# Fitting a minibinder to an aromatic site with acidic edges

How can a small helical protein cover a patch of aromatic side chains when the loops around it are rich in carboxylates and glycines? Nonpolar surface favors burial, while charges and backbone polar groups need new partners if they give up their water. This is the problem posed by the target, an Activator of Hsp90 ATPase homologue 1/2-like C-terminal domain-containing protein from Pseudonocardia.

Target sequence, possibly a single domain of the protein: MTATPGTVTRDPDGRARLTFRRTFPEPVDDVWSAITDPGRCARWFGTWTGDARPGGTVRLSLTSDEDGGGPPSDARIVVCEPPHELAVEIAEESGPPWELAVSLTPDPPSGTVLVFEHVLPDGFSPADAGPGWHWYLDRLAATLSDSAMPDWEETLAANGPHYPR

Starting minibinder of 81 residues: SEEKKKREELKAELEKVYEEVLEEIRKKRKKEGKEKYTLEEMWKIFYKRMKKVVKKSDVKNYFFIKQLENKFYKRLKKALQ

This is the structural model for those sequences.
Amino acid sequence: MTATPGTVTRDPDGRARLTFRRTFPEPVDDVWSAITDPGRCARWFGTWTGDARPGGTVRLSLTSDEDGGGPPSDARIVVCEPPHELAVEIAEESGPPWELAVSLTPDPPSGTVLVFEHVLPDGFSPADAGPGWHWYLDRLAATLSDSAMPDWEETLAANGPHYPR
Amino acid sequence: SEEKKKREELKAELEKVYEEVLEEIRKKRKKEGKEKYTLEEMWKIFYKRMKKVVKKSDVKNYFFIKQLENKFYKRLKKALQ
């Protein structure tokens, strides 16, 4: 069974919003740690250093493997309310920053509901980011369950057609 | 598939560009000293050329391109140690 695909809606300003809803058997604090602890985050998403307080900036290097290693980008912390809310803006050289948000709430009796959102800049197609976020969220799940990382090509083939251009 | 062919052609083109840029960087470092060419400065040189190649390729999958960026960045970092 593959994880639930993301959905695409429109914000009042006309921008597309890509939303993923996932459930995990792990408690909220554990999922929060997997997202925000530098050592854990590095396993599925990227390495970061810097000032993680609201208004602060971190240097983020995305990864496709167990180590970080890509070129760093600035990510500004907009909201950080542990263990429930994180919103960041990741700088992009060729466009406006990426506006990302994660919320975590309990999924009784002891699990977590994660909602991840990416507000897409004008002209950015959901098809160009959706499968990648699907893949990264599957990687998050793998780190929480200590299981094998998902394959990129398999994820793209299974989930790519779901996301409209 | 057509998209897979485009991705493979992009990879091959970027391998050529990477080797050209790496040779240019090595010559500059030998002449001017290693301390004058940081990894970030040299990455900007390669990245600028990579962006042009990616645009011509019409490959649009953002995270596939990010994976290529990560690959070449890590190789450049290792080659300059």

All structures and binding effects here are computed, and none is measured. Each mutant carries substitutions in the binder and is compared with the parent sequence, the best design up to that point.

## Helix 3 and the surface it faces

What does Q67R do in helix 3, where the binder's Gln67 rests against the target's Ser64 and Trp152?

Prediction: Modelled binding is improved, and Q67R enters the parent sequence. Arg67 keeps both contacts and adds a hydrogen bond to the backbone of target Ser64. The longer side chain's reach probably explains the gain, which comes even as binder Arg7 loses a salt bridge to target Glu153.

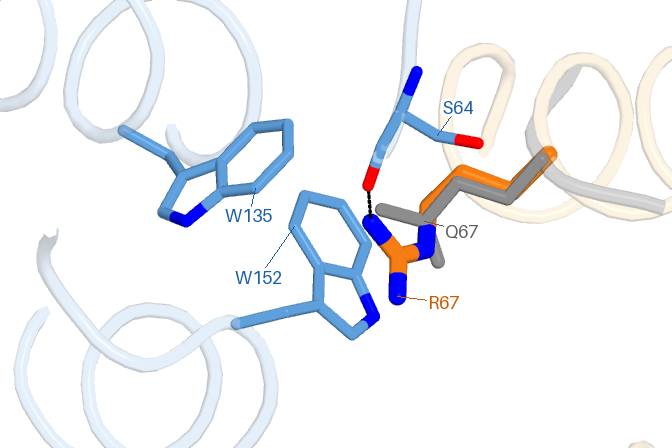
Q67R beside target Ser64, Trp135 and Trp152, with the old side chain gray, the new one orange and target residues blue. Only one of the repeated predictions is pictured each time, with dashes for its possible hydrogen bonds; the text counts only contacts that most of the models share.

What if Y47D, F64D and R67E are combined? Binder Tyr47 lies against target Glu93, Phe64 grazes target Trp152, and Arg67 engages target Ser64 and Trp152.

Prediction: This mutant comes out behind. Asp64 hydrogen-bonds to target Trp152, but Asp47 sits near target Glu93, and Glu67 gives up arginine's contacts and approaches target Asp65. Repulsion between carboxylates is a likely cause, though no single substitution can be blamed.

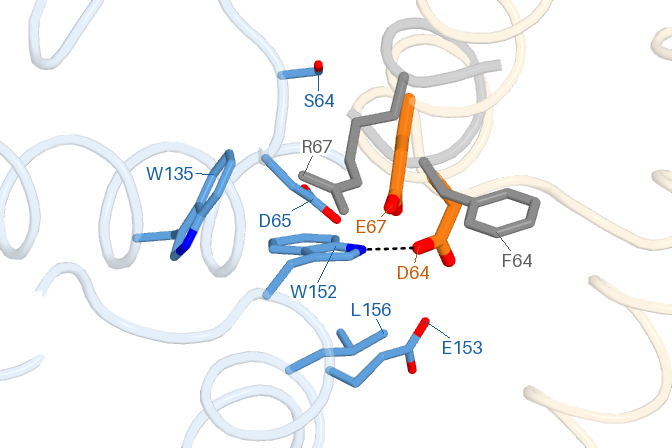
R67E and F64D near target Ser64, Asp65, Trp152 and Glu153.

How does N70H fare? The binder's Asn70 hydrogen-bonds to the backbone of target Leu62 and touches target Gly70.

Prediction: Computed binding is reduced. His70 lies against the target's Leu62, Thr63 and Gly70 but lacks the hydrogen bond. In this setting, the added packing apparently does not repay the loss of a partner for the backbone.

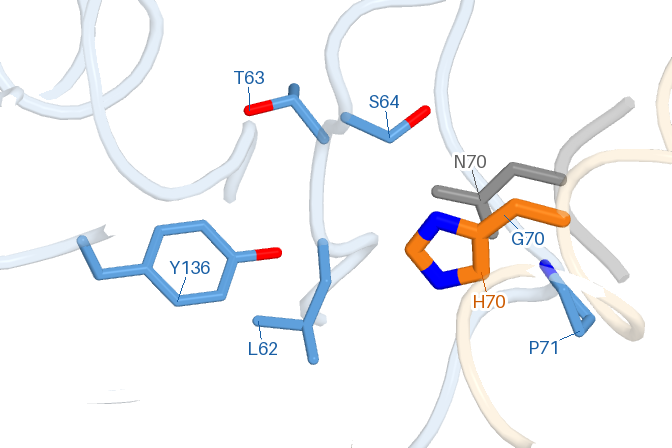
N70H with target Leu62, Thr63, Ser64 and Gly70.

What follows from K66P, at a helix 3 lysine that leans on the target's Leu62?

Prediction: The mutant falls far behind, and no reliable bound arrangement emerges. Proline lacks the backbone NH needed for helical hydrogen bonding, so it probably distorts helix 3 as well as removing the lysine's contact.

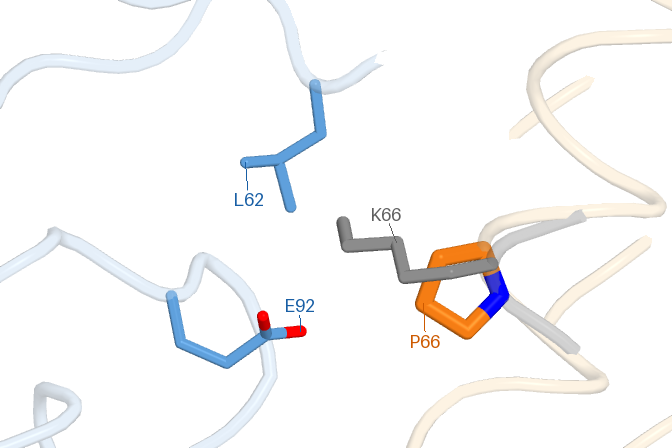
K66P next to target Leu62 and Glu92.

What happens with F63K, R67K and E69L together? Binder Phe63 nestles among the target's Trp98, Ala129, Gly132, Trp133, Tyr136 and Trp152. Arg67 bonds to the backbone of target Ser64, and Glu69 brushes target Pro71.

Prediction: Expected binding is greatly reduced, and the binder cannot be placed with confidence. Putting a charged lysine in a largely nonpolar pocket is a plausible cause, but the other substitutions may contribute.

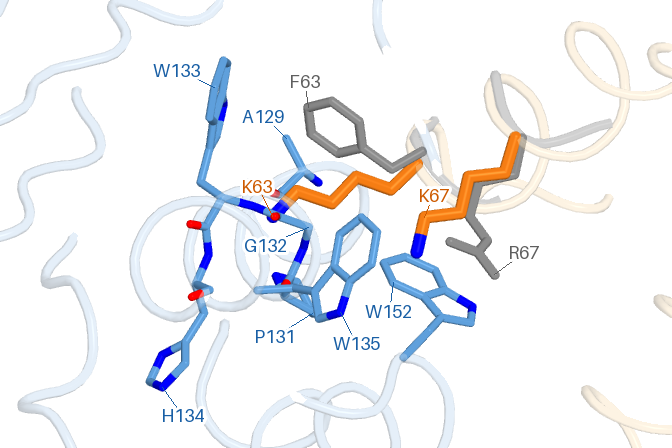
F63K and R67K, with the mutant laid onto the parent's pose, near target Ala129, Gly132, Trp133 and Trp152.

How do R7K, F63Y and E69R act together? The binder's Phe63 fills the aromatic pocket, while its Arg7 and Glu69 only skim target Leu156 and Pro71, respectively.

Prediction: Modelled binding is about unchanged, although the binder shifts. Tyr63 leaves much of the pocket and hydrogen-bonds to the backbone of target Asp128 and Gly132. Arg69 forms a salt bridge with target Glu93, and binder Lys7 has no lasting contact. Binder Trp43 gains a hydrogen bond to target Glu93, while binder Tyr62 loses those to target Glu92 and Asp128. Gains and losses seem to cancel.

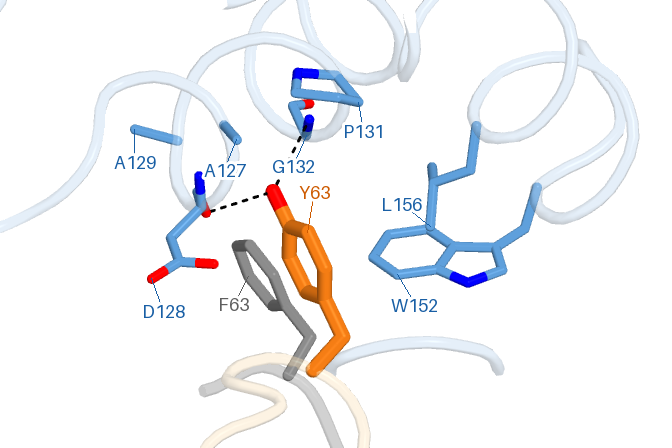
F63Y, with the old binder laid onto the new pose, near target Asp128, Gly132, Trp152 and Leu156.

## The binder's loop and the rim of the site

What is the effect of K60L in the loop before helix 3, where the lysine scarcely reaches target Asp128 and Arg165?

Prediction: The mutant comes out behind. Leu60 makes the same faint contacts, and binder Tyr62 gains packing against target Asp128. These contacts do not explain the decline.

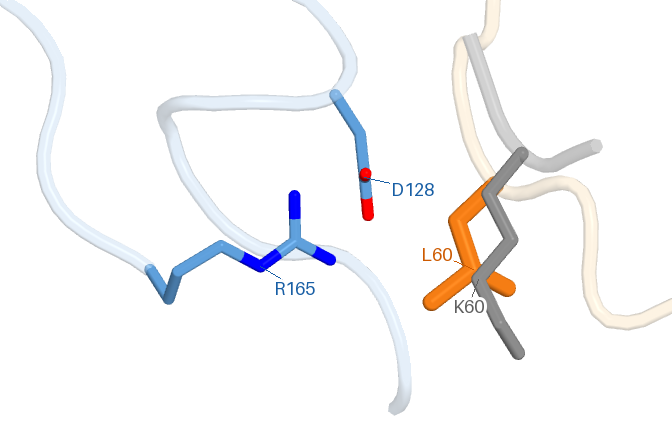
K60L near target Asp128 and Arg165.

What does Y47S do in helix 2, where the tyrosine ring lies against target Glu93?

Prediction: Computed binding stays about level, and the substitution is not kept. Ser47 has no persistent contact, but binder Lys51 forms a salt bridge with target Glu93, which may compensate for the missing ring.

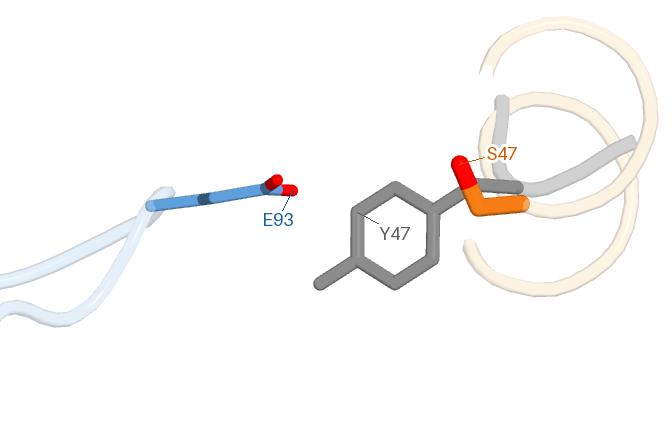
Y47S beside target Glu93.

What about E69L alone, given that the binder's Glu69 only grazes target Pro71?

Prediction: Expected binding is reduced. Leu69 finds no steady partner, and binder Tyr62 loses its packing against target Glu92. A nonpolar side chain may be poorly suited to a position where the target does not cover it.

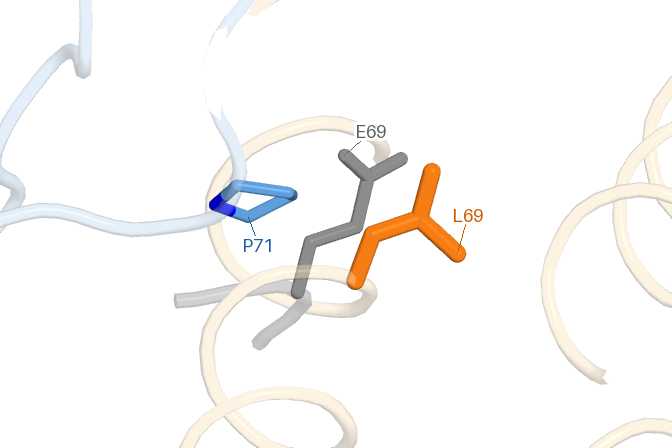
E69L beside target Pro71.

How does K74R affect a position where the binder's lysine forms a salt bridge with target Asp65?

Prediction: The mutant roughly ties with the parent sequence, which keeps Lys74. Arginine preserves the salt bridge and adds a hydrogen bond to the backbone of target Gly68, without evident benefit. Either positive side chain seems to serve.

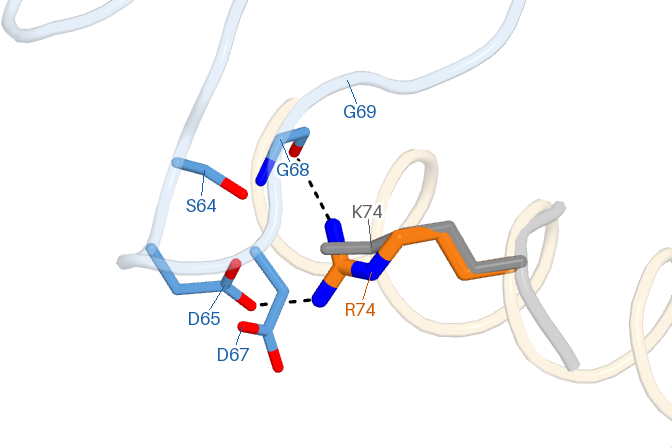
K74R with target Asp65, Asp67, Gly68 and Gly69.

## The aromatic side chains of helix 3

What comes of combining F63M, K66W and K74N? In the binder, Phe63 occupies the pocket, Lys66 touches target Leu62, and Lys74 pairs with target Asp65.

Prediction: Modelled binding drops sharply, leaving no trustworthy picture of the complex. The mutant trades a flat ring for a flexible chain, adds bulk nearby and removes a salt-bridging charge. Any of these could contribute.

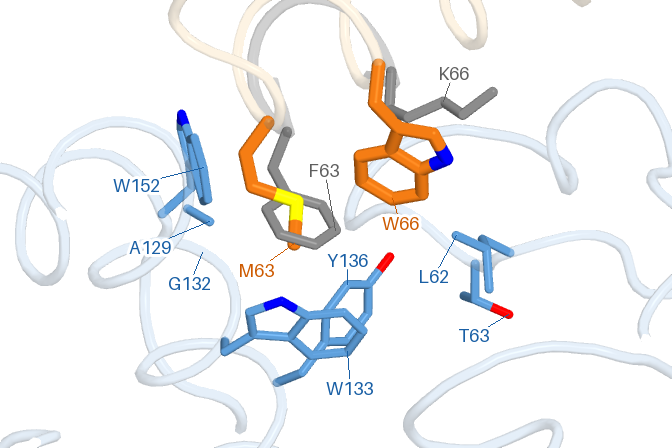
F63M and K66W among target Leu62, Trp133, Tyr136 and Trp152.

Where do N61F, F63Y and N70Q lead? Binder Asn61 lightly touches target Asp128, Trp152 and Leu156. The binder's Phe63 sits in the pocket, and its Asn70 bonds to the backbone of target Leu62.

Prediction: This mutant lands far behind, and its placement on the target is uncertain. Each new side chain is larger than the old, so crowding is possible, but their effects cannot be separated.

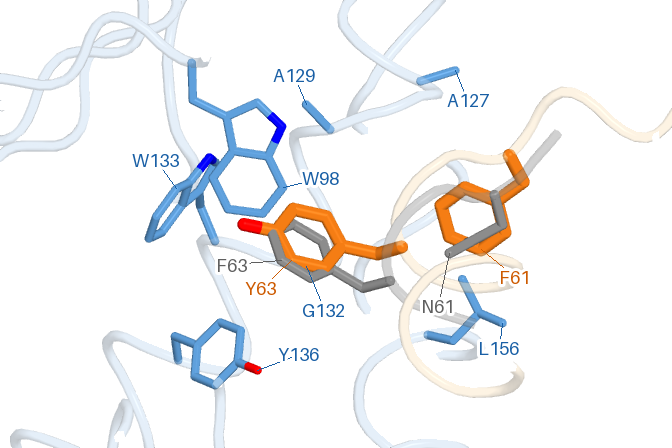
F63Y and N61F near target Trp98, Ala127, Trp133, Tyr136 and Leu156.

What does Y73V change, where the binder's tyrosine lies across target Gly70 and Pro71?

Prediction: Computed binding is much reduced, with no dependable bound structure. Glycine and proline offer a shallow surface that suits a broad ring. Valine is probably too short to cover it, and its branching is also less favorable in a helix.

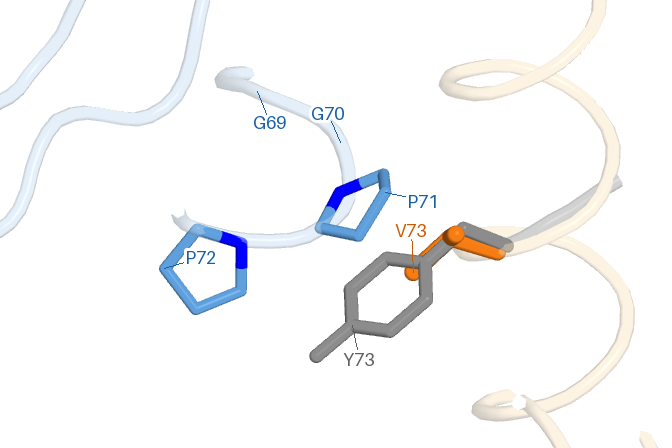
Y73V, with the mutant laid onto the parent's pose, beside target Gly69, Gly70, Pro71 and Pro72.

What does Y62I do at the start of helix 3? Binder Tyr62 touches target Glu92, Trp98 and Phe124, hydrogen-bonds to that glutamate, and makes a backbone-to-backbone hydrogen bond with target Asp128.

Prediction: The mutant comes out ahead, so Y62I joins Q67R in the parent sequence. Ile62 gives up target Glu92, keeps the other contacts and adds target Ala129. Binder Lys60 and Asn61 now hydrogen-bond to the backbone of target Gly123 and Ala127, respectively. The smaller nonpolar side chain may let the adjoining loop settle closer.

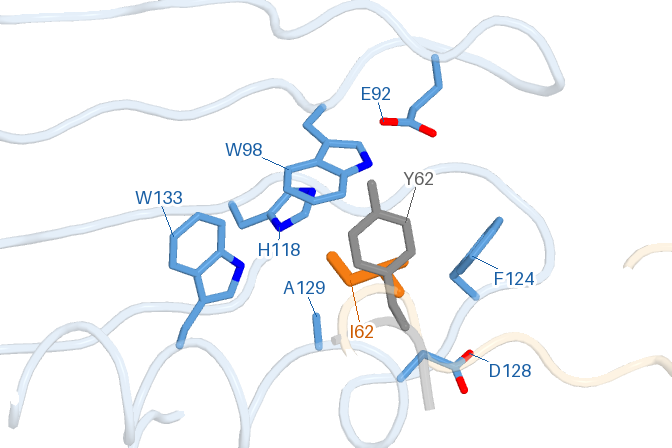
Y62I among target Glu92, Trp98, Phe124, Asp128 and Ala129.

How does the set F63Y, R67L and Y73F fare? In the binder, Phe63 fills the pocket, Arg67 bonds to the backbone of target Ser64, and Tyr73 covers target Gly70 and Pro71.

Prediction: Expected binding is greatly reduced. Tyr63 picks up target Trp135 but lacks phenylalanine's contacts with target Trp98, Ala129 and Trp133. Binder Leu67 retains packing without the hydrogen bond, and Phe73 retains the old ring's contacts. The binder's loop also loses its bonds to target Gly123 and Ala127. Poorer seating and lost hydrogen bonds plausibly combine, with no substitution singled out.

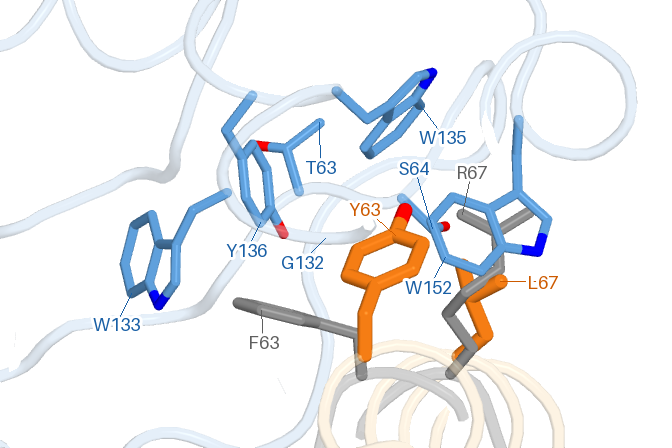
F63Y and R67L near target Ser64, Gly132, Trp135, Tyr136 and Trp152.

What about F63W alone, at the phenylalanine enclosed by target Trp98, Ala129, Gly132, Trp133, Tyr136 and Trp152?

Prediction: The mutant trails the parent sequence. Trp63 touches the same residues and adds a hydrogen bond to the backbone of target Ala129, so the contacts alone do not account for the loss. The larger ring may fit with some strain.

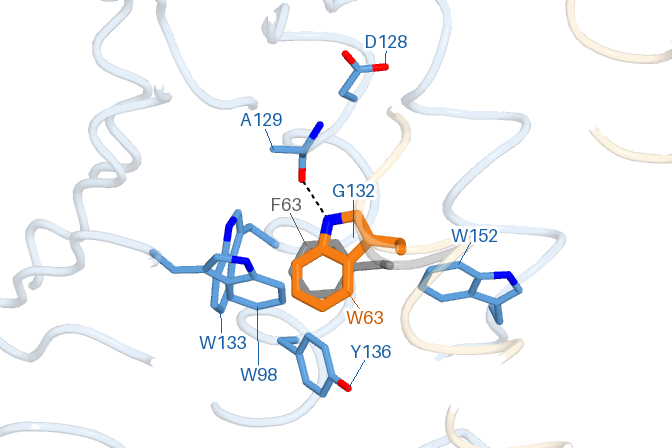
F63W among target Trp98, Ala129, Trp133, Tyr136 and Trp152.

## Helix 2 and the polar margins

What results from I45L, K51V and N61D? Binder Ile45 has no lasting target contact. Lys51 pairs with target Glu93 and touches target Ser94, while binder Asn61 bonds to the backbone of target Ala127 and rests on target Asp128.

Prediction: Modelled binding is improved, and all three substitutions enter the parent sequence. Leu45 still has no steady contact, Val51 lies against target Glu93 and Ser94, and binder Asp61 keeps only the packing on target Asp128. Binder Lys55 now touches target Ser94, while binder Arg7 nears the like-charged target Arg165. Helix 2 may sit more snugly, but with polar interactions lost, the contacts do not clearly explain the gain or identify its source.

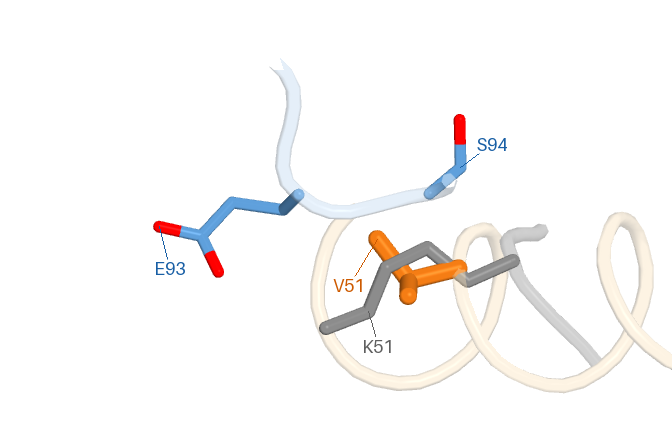
K51V beside target Glu93 and Ser94.

How does N70H behave in this parent sequence, where Asn70 hydrogen-bonds to target Ser64 and the backbone of target Leu62, and touches target Gly70?

Prediction: Computed binding is essentially unchanged, and Asn70 stays. This time histidine preserves the hydrogen bonds while packing against target Leu62, Ser64 and Gly70. The contrast with the earlier N70H mutant suggests that keeping the backbone bond matters more than which side chain supplies it.

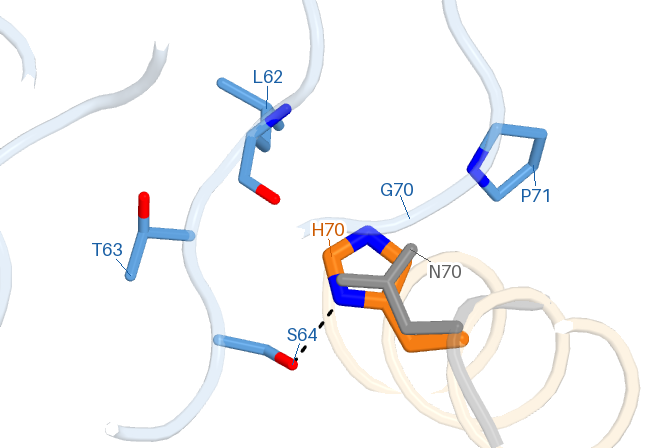
N70H with target Leu62, Ser64, Gly70 and Pro71.

## The interface as a whole

The best design carries I45L, K51V, N61D, Y62I and Q67R. It comes out far ahead of the starting design in the prediction, with a confidently modelled interface.

Final sequence: SEEKKKREELKAELEKVYEEVLEEIRKKRKKEGKEKYTLEEMWKLFYKRMVKVVKKSDVKDIFFIKRLENKFYKRLKKALQ

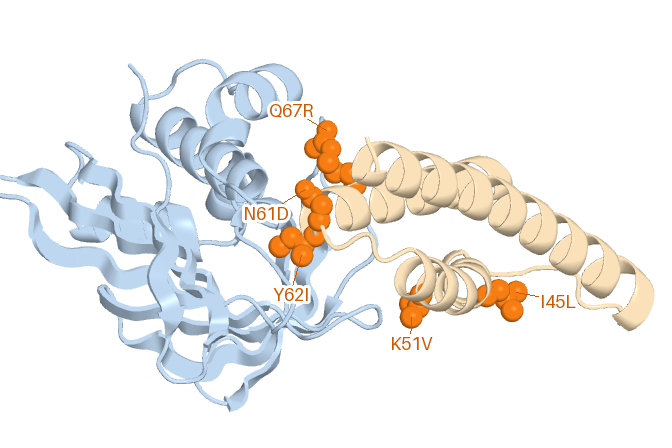
The whole final complex, with the target pale blue, the binder pale orange and side chains that differ from the start as orange spheres.

What does this target want from a binder?

The predictions favor a helix that brings fitted nonpolar side chains to the aromatic patch and hydrogen-bonding ones to the neighboring loop. Binder position 63 does best with phenylalanine: tryptophan falls behind, and tyrosine holds level only in one combination with a shifted pose. At position 62, compact isoleucine is preferred to tyrosine against target Trp98, Phe124 and Ala129. Position 73 appears to need a broad ring over target Gly70 and Pro71.

Among the binder's polar residues, the predictions favor Arg67 reaching the backbone of target Ser64, and a side chain at position 70 that bonds to the backbone of target Leu62. Either lysine or arginine at position 74 pairs with target Asp65. Helix 2 is more accommodating, accepting serine at position 47 and, alongside other substitutions, valine at 51.

The predictions argue against proline within helix 3, valine at position 73, and leucine at the peripheral positions 60 and 69. Less directly, because the evidence comes from combined substitutions, they also discourage a charge in the aromatic pocket and acidic side chains facing the target's Asp65 and Glu93.